# Side-chain replacements in a minibinder against a Mucorales methyltransferase

A tryptophan on one of the target's helices marked one end of this binding site, which ran past small serine and alanine side chains to a proline and a phenylalanine. The target was an S-adenosyl-L-methionine-dependent methyltransferase from Mucorales, and the binder had 69 residues. All structures and binding outcomes came from computed predictions of the interface, and none was measured.

Target sequence: MAIEHPNAHVTGIDMADMFPTAIRPENVSFQLTNIIDGLPYDDNTFDFVHMRQLVVGLRATEWPSVLAEIFRVLKPGGLVQLVESDFTEMGQSQLIDAVLTTLHRAMQDRGQDPWIASKLQNLLSDTTFNDVQQETRSIEFGKDGDPIAGELLWSWKSAMRSLKPFLAHRLLKNPDEYSPVLERYFHECTHYHWHMKIWALSARKPTATSLAAASSSS

Starting binder: MKKLLYESMVEELKNNPEIRSKFTEEQLEELIRYLKNMKSIIERFQGISFDDIIKKFDNLEDFYKYFFK

A model of the two together, with the target as the first chain:
């Protein structure tokens, strides 16, 4: 098991970093489209799979098949970790609500689910994974002295700027005003203490022993 | 003529002395990181090539003005 493979296989998919950044002989980076179409790996290959920031990359209907593919490539007793952003807090200001509503509607028009992070526990529970654990952390936008908040702030600004061609005309009568309006949006997120919530879930592929033990207990 | 592509923009930022003299190494790495993240966001969110967006701009300055100004 892990002793036979002293270098544990680590695989990640990360939207914020465009793709997993580290490529080592034992580590594999792959594209979002690769996981939807099926990973080029045998059953029971990895000890650990890490996925993050897929909320804008997957349609709501694609999540079950992606989770099934992760389960297939994990070894028995292997672990999956999902880390997803939740940018659905409303009510802090009219501008914040308008920007987020515009983003959420654009996502929904593409079949994506902006609320998927809060649903992942149920999705995992509908699979053969066991030991499902869930943690959440609310990150205040622009909080000084928090390196995680700083990284998320940069990533969120980058994402919202990148989406100008797709959001500006939905949000504004004059799309050329997108950049200054977006800067006011970021300022208001800080001023009104808007939070992004991070959902971290882990789950374990059953071992053959755990399945045998369960069947013998009756 | 249309020559603005993601790889050429990154190449200019890495290798063009005129552009590089205007920035520190840290600023250049951050700008390249922005371009990489923009590529990922656009391709994931819309399912289209980043180059299809970039090639609508005549030069790097027009691209920068559109997204950052």
């Amino acid at each position: 098991m892990a002793i036979e493979h002293p270098n544990a296989h680590v695989t990640g998919i990360d939207m914020a970093d465009m793709f997993p950044t580290a490529i080592r002989p034992e580590n594999v980076s792959f594209q979002l489209t690769n996981i939807i179409d099926g990973l080029p790996y045998d059953d029971n290959t990895f000890d650990f799979v890490h996925m993050r920031q897929l909320v804008v990359g997957l349609r709501a209907t694609e999540w079950p098949s992606v989770l099934a593919e992760i389960f297939r490539v994990l070894k028995p007793g292997g672990l999956v970790q999902l880390v997803e952003s939740d940018f659905t807090e409303m009510g802090q200001s009219q501008l914040i609500d308008a920007v987020l509503t515009t983003l959420h509607r654009a996502m929904q028009d593409r079949g994506q689910d902006p609320w998927i992070a809060s649903k992942l526990q149920n999705l995992l529970s509908d699979t053969t994974f066991n030991d499902v654990q869930q943690e959440t952390r609310s990150i205040e936008f622009g909080k000084d002295g928090d390196p995680i908040a700083g990284e998320l702030l940069w990533s969120w600004k980058s994402a919202m700027r990148s989406l100008k061609p797709f959001l500006a005309h939905r949000l504004l009568k004059n799309p050329d005003e997108y950049s200054p309006v977006l800067e006011r949006y970021f300022h208001e997120c800080t001023h009104y203490h808007w939070h992004m919530k991070i959902w971290a879930l882990s789950a374990r592929k059953p071992t053959a022993t755990s399945l045998a033990a369960a069947s013998s207990s009756s | 003529m249309k020559k603005l592509l993601y790889e050429s923009m990154v190449e200019e930022l890495k290798n063009n002395p005129e552009i590089r003299s205007k920035f520190t190494e840290e600023q250049l790495e951050e700008l390249i990181r922005y371009l990489k993240n923009m590529k990922s966001i656009i391709e994931r969110f819309q399912g289209i090539s980043f180059d299809d967006i970039i090639k609508k701009f005549d030069n790097l300055e027009d691209f920068y003005k559109y997204f950052f100004k």

The binder met the site mainly through helices 3 and 5. Each variant was built on and compared with the reference, the best design up to that point, beginning with the starting binder.

## F67K

Phe67, in binder helix 5, packed against the target's Ser162 and Pro165. Lysine was predicted to impair binding severely, and no reliable pose emerged. A flexible, charged chain was probably a poor substitute for a ring lying against proline.

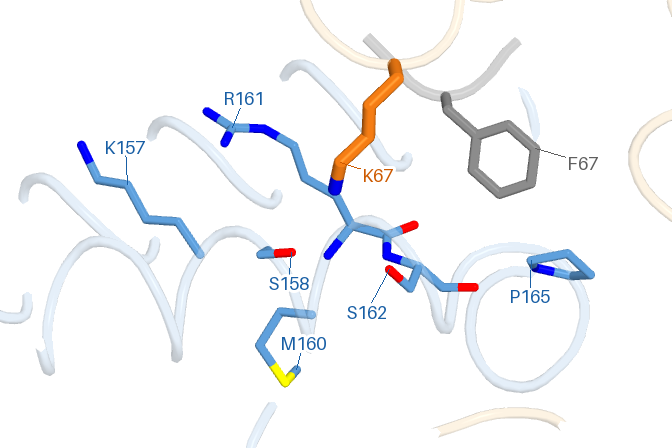
F67K overlaid on the reference pose near Arg161, Ser162 and Pro165, with the old side chain gray, the new one orange and target residues blue. Dashes in these pictures mark polar contacts in a single prediction; the text follows the consensus of the predictions, so the two can differ.

## R33Y + L35Q + I48K

In binder helix 3, Arg33 lay against target Trp154 and Leu35 had no steady contact, while loop residue Ile48 touched target Phe166. The variant scored far below the reference. Its placement was uncertain, so the loss could not be traced to any one replacement.

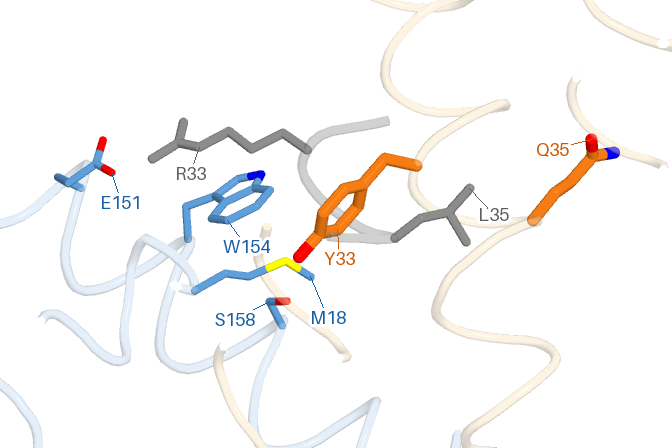
R33Y and L35Q overlaid on the reference pose near target Glu151 and Trp154.

## I42V + Y66H + F68Y

The binder's Ile42 touched target Ser162 and Phe166. In helix 5, Tyr66 lay on target Lys164 and Pro165, with a backbone hydrogen bond to the lysine, and Phe68 met target Arg161. Together the replacements were predicted to be very damaging. No dependable pose was available to explain why.

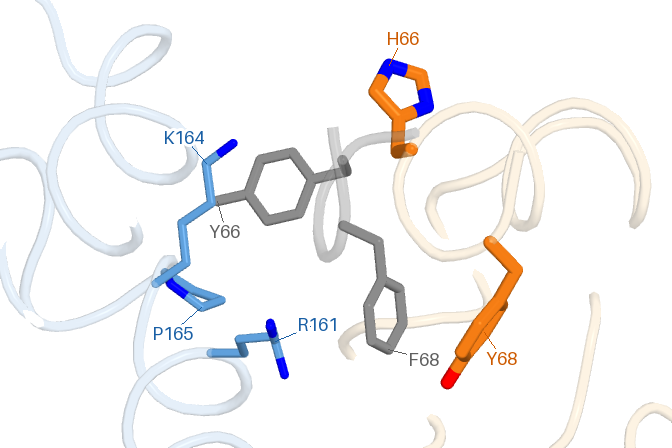
Y66H and F68Y overlaid on the reference pose beside target Arg161, Lys164 and Pro165.

## F45M

Phe45, in binder helix 3, contacted target Leu103, Ala106, Met107 and Leu163, and its backbone hydrogen-bonded to Arg110. Methionine was predicted to improve binding, and this variant became the reference.

Met45 kept Met107, Leu163 and the Arg110 bond, exchanged Leu103 and Ala106 for Val56, and added a backbone hydrogen bond to target Gln112. Binder Ile41 also reached target Met18. A flexible, unbranched chain may have fitted this hydrophobic patch better than a rigid ring.

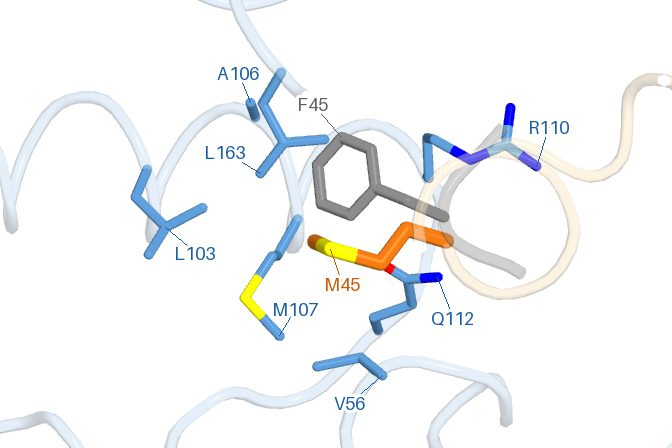
F45M among target Val56, Met107, Arg110, Gln112 and Leu163.

## R33E + M45L + F67L

These replacements removed the binder's Arg33 from target Trp154, Met45 from the hydrophobic patch, and Phe67 from target Ser162, Lys164 and Pro165. By the model, the variant was far less likely to bind, and it had no trustworthy pose. Charge reversal or either altered hydrophobic shape could have been responsible.

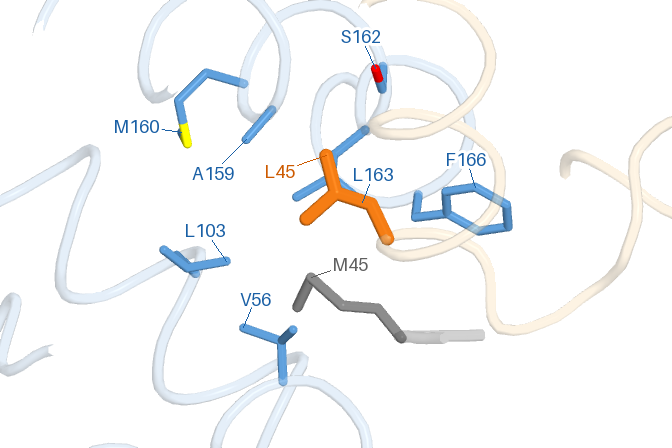
M45L overlaid on the reference pose near target Val56, Leu103 and Leu163.

## I42N + Q46E + F68R

Binder Ile42 and Gln46 both touched target Phe166, the Gln46 backbone bonded to target Arg110, and Phe68 rested on target Arg161. The combination scored far below the reference and could not be placed reliably. Lost nonpolar surface and an arginine facing another arginine were possible, untested causes.

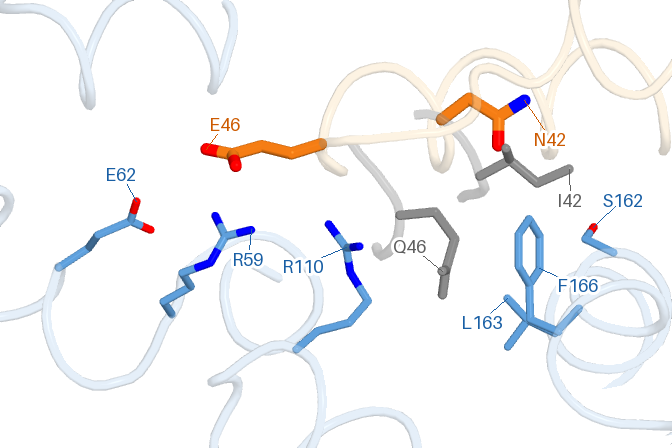
I42N and Q46E overlaid on the reference pose near target Arg110, Ser162 and Phe166.

## N37K

Asn37, in binder helix 3, touched target Trp154. The model predicted a large impairment with lysine and gave no convincing pose. The long, charged chain may have been hard to accommodate against the target helix.

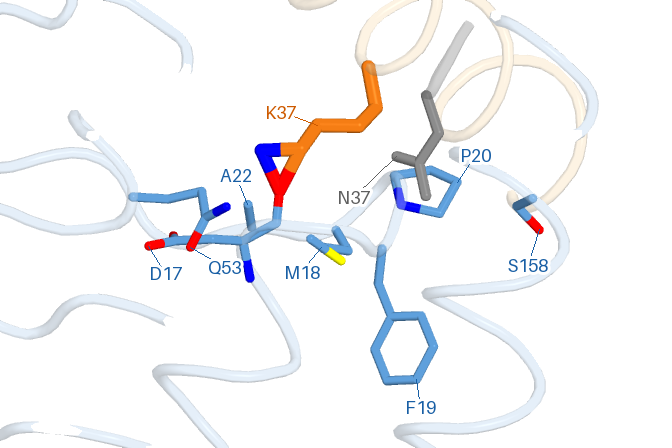
N37K with target Asp17, Met18, Phe19 and Ser158.

## F67Q

The ring of binder Phe67 covered target Ser162, Lys164 and Pro165. Glutamine was predicted to be highly damaging. The binder adopted a different pose, with Gln67 hydrogen-bonding to target Gln81, Glu135 and Ala200. As with lysine, losing the ring apparently weakened the modelled hold on the original site.

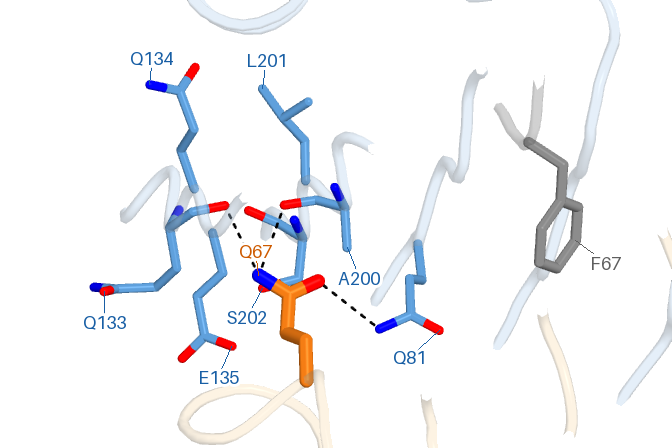
F67Q near target Gln81, Glu135 and Ala200, with the earlier binder overlaid on the new pose.

## N37H

Binder Asn37 still contacted only target Trp154. The histidine variant scored above the reference and took its place.

His37 packed against target Trp154, Ser155, Ser158 and Ala159 and hydrogen-bonded to Ser158. Elsewhere, binder Arg33 gained a salt bridge to target Glu151, while binder Ile53 lost contact with Phe166. A compact polar ring seemed able to cover these small side chains and satisfy the serine hydroxyl at once.

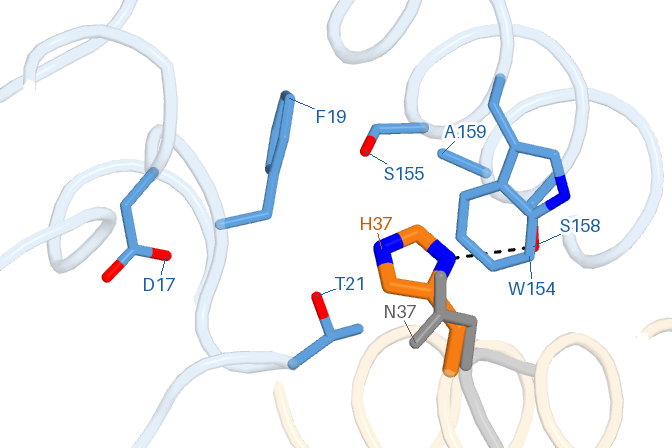
N37H beside target Trp154, Ser155, Ser158 and Ala159.

## H37Y + M45F + Q46F

Binder His37 bonded to target Ser158, Met45 occupied the hydrophobic patch, and Gln46 touched target Phe166. Aromatic replacements at all three were predicted to impair binding greatly.

Tyr37 reached target Asp17 and Met18 but traded the Ser158 bond for one to the Ser155 backbone. Phe45 lacked the Gln112 bond, and Phe46 spread over target Arg110, Leu163 and Phe166. Broader contact was therefore no guarantee of a better prediction. Phe45 had already scored below methionine, but each replacement's share here was unknown.

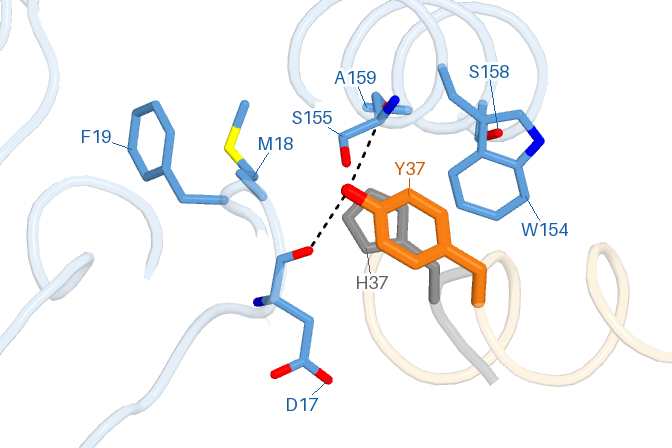
H37Y among target Asp17, Met18, Trp154, Ser155 and Ser158.

## Y34F + R44N + Q46I

In binder helix 3, Tyr34 touched target Trp154 and Ser158 and hydrogen-bonded to Arg161. Arg44 touched target Leu32 and bonded to the Gln53 backbone, while Gln46 met target Phe166 and Arg110. The set was predicted to be advantageous, and all three replacements were carried forward.

Phe34 packed on Ser158 and Arg161, Asn44 only grazed target Val56 and Gly57, and Ile46 lay against target Leu163 and Phe166. Better hydrophobic packing may have outweighed the lost hydrogen bonds, though no replacement was isolated.

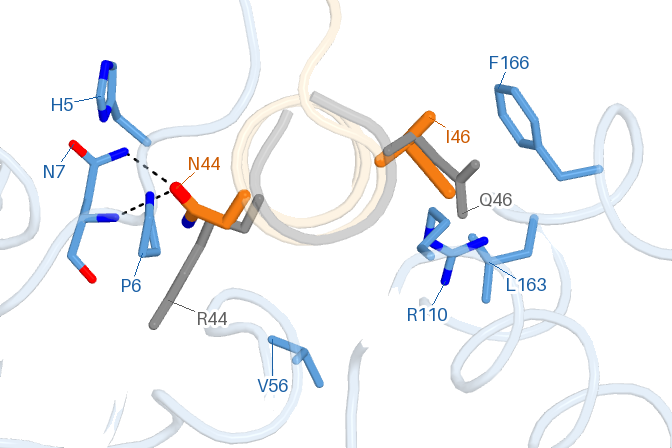
R44N and Q46I near target Val56, Arg110, Leu163 and Phe166.

## R33V + I46Y + I48L

Binder Arg33 paired with target Glu151 and lay on Trp154, while Ile46 and Ile48 both met target Phe166. This variant scored far below the reference.

Val33 kept Trp154 without the salt bridge, Tyr46 added target Arg110, and Leu48 stayed on Phe166. Binder Ile41 lost target Ser162, and Met45 lost target Leu163. The missing charge pair or a bulky ring disturbing its neighbors could have contributed.

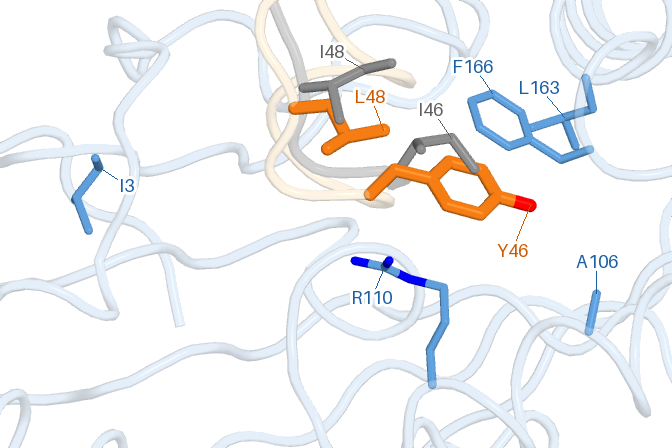
I46Y and I48L near target Arg110, Leu163 and Phe166.

## F67Y

Binder Phe67 remained on target Ser162, Lys164 and Pro165. Tyrosine was predicted to be tolerated, with no clear gain, so the reference stood. Tyr67 retained those contacts and added packing and a backbone hydrogen bond with target Arg161. Set beside lysine and glutamine, this suggested that the ring was what mattered.

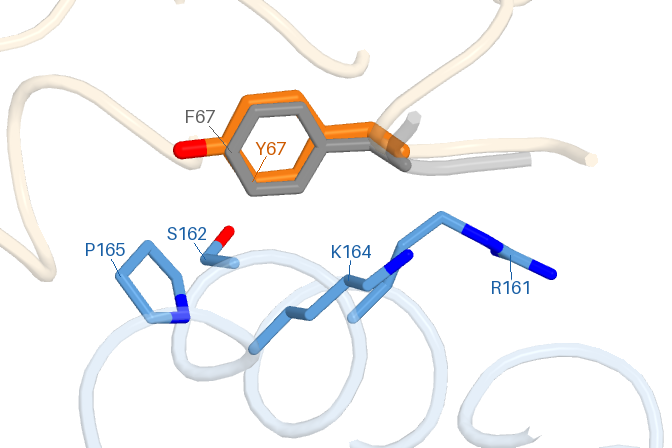
F67Y against target Arg161, Ser162, Lys164 and Pro165.

## I53L

Ile53, in binder helix 4, touched target Phe166 in the current reference. Leucine scored about level and was not kept. It merely brushed target Pro165, which suggested that this Phe166 contact was dispensable.

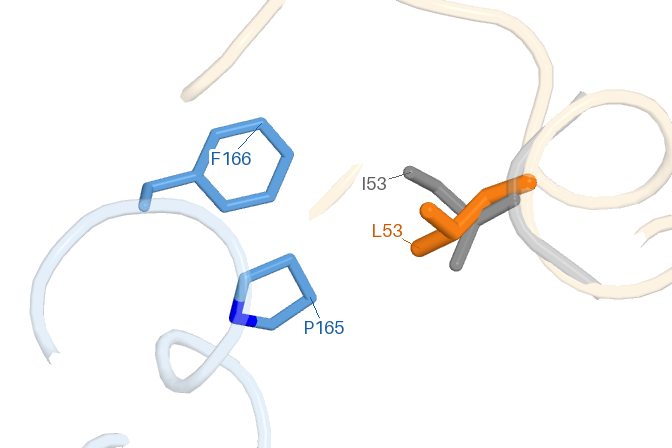
I53L near target Pro165 and Phe166.

## E30D

Glu30, in binder helix 3, packed on target Trp154 and hydrogen-bonded to it. Aspartate left predicted binding essentially unchanged and was not adopted. The shorter chain made no lasting target contact, so the original bond probably contributed little.

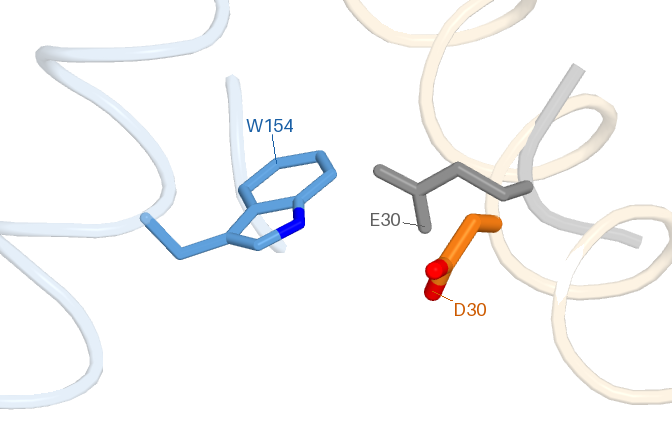
E30D near target Trp154.

## H37Q

Binder His37 spanned target Trp154, Ser155, Ser158 and Ala159. With glutamine, the design was less likely to bind, by the model. Gln37 kept the Ser158 hydrogen bond and added bonds to the target's Asp17 and Ser155 backbones, but the ring's packing disappeared, and binder Ile41 lost target Ser162. Hydrogen bonding alone apparently could not stand in for histidine's fit.

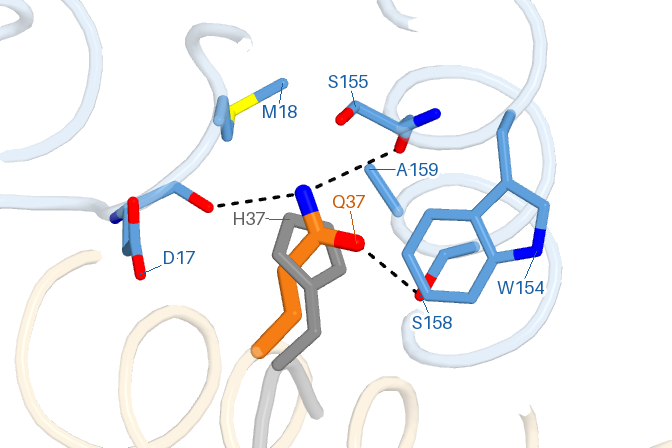
H37Q with target Asp17, Trp154, Ser155 and Ser158.

## K36A + I48V + F67Y

Binder Lys36 had no regular target partner, Ile48 touched target Phe166, and Phe67 lay by target Pro165. The variant scored about the same as the reference, which was retained. Neither Ala36 nor Val48 made steady contact, while Tyr67 kept its packing and gained target Arg161 and a backbone bond to Ser179. Position 48 thus appeared peripheral.

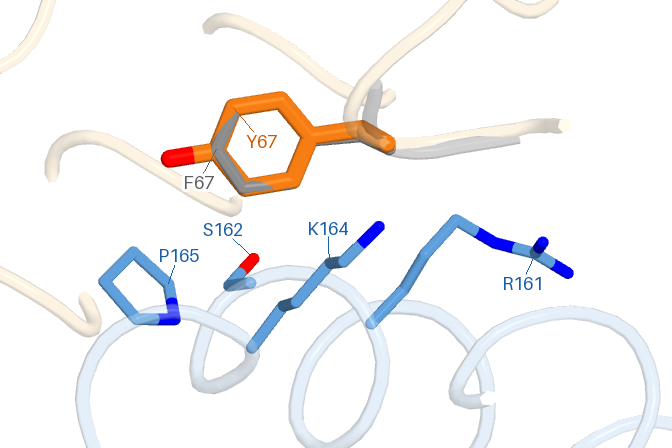
F67Y beside target Arg161, Ser162, Lys164 and Pro165.

## I53M

Binder Ile53 rested on target Phe166. Methionine was predicted to be neutral and was not carried forward. Met53 preserved the contact, and together with the leucine result this suggested a position indifferent to exact hydrophobic shape.

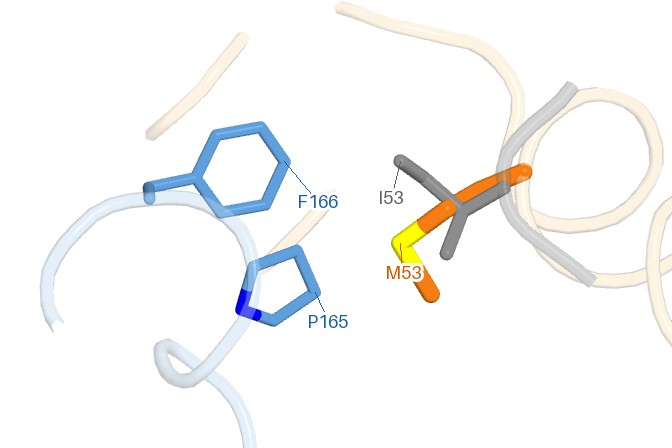
I53M near target Pro165 and Phe166.

## The resulting design and the site's preferences

The best design carried Y34F + N37H + R44N + F45M + Q46I. It scored far above the starting binder and had a confidently predicted interface.

Final binder: MKKLLYESMVEELKNNPEIRSKFTEEQLEELIRFLKHMKSIIENMIGISFDDIIKKFDNLEDFYKYFFK

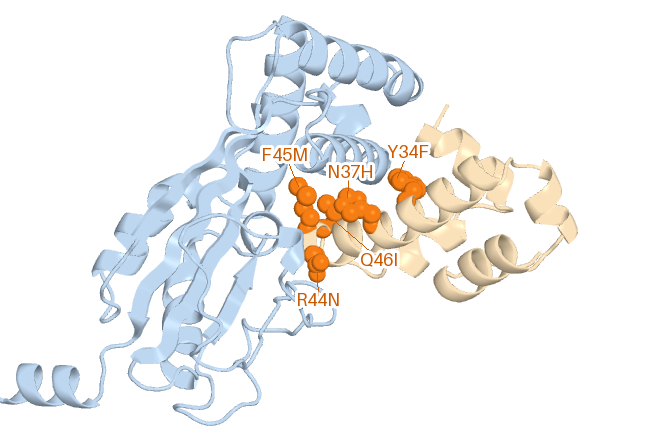
The final complex, with the target pale blue, the binder pale orange and side chains that differ from the start as orange spheres.

The predictions favored a compact polar ring, histidine, at binder position 37, against target Trp154 to Ala159. They favored flexible methionine at 45, among target Val56, Met107 and Leu163, and phenylalanine or tyrosine at 67, beside target Pro165. Binder Phe34, Asn44 and Ile46 were favored as a set.

Binder Arg33 paired with target Glu151, Ile41 and Ile42 supplied nonpolar packing near target Leu163 and Phe166, and Tyr66 and Phe68 covered target Arg161, Lys164 and Pro165. These seemed worth keeping, although none was tested alone. Binder positions 30, 36, 48 and 53 tolerated modest changes.

The predictions argued against lysine or glutamine at binder positions 37 and 67 and, less certainly, against aromatic bulk at 46. Overall, they favored well-fitted packing over additional hydrogen bonds.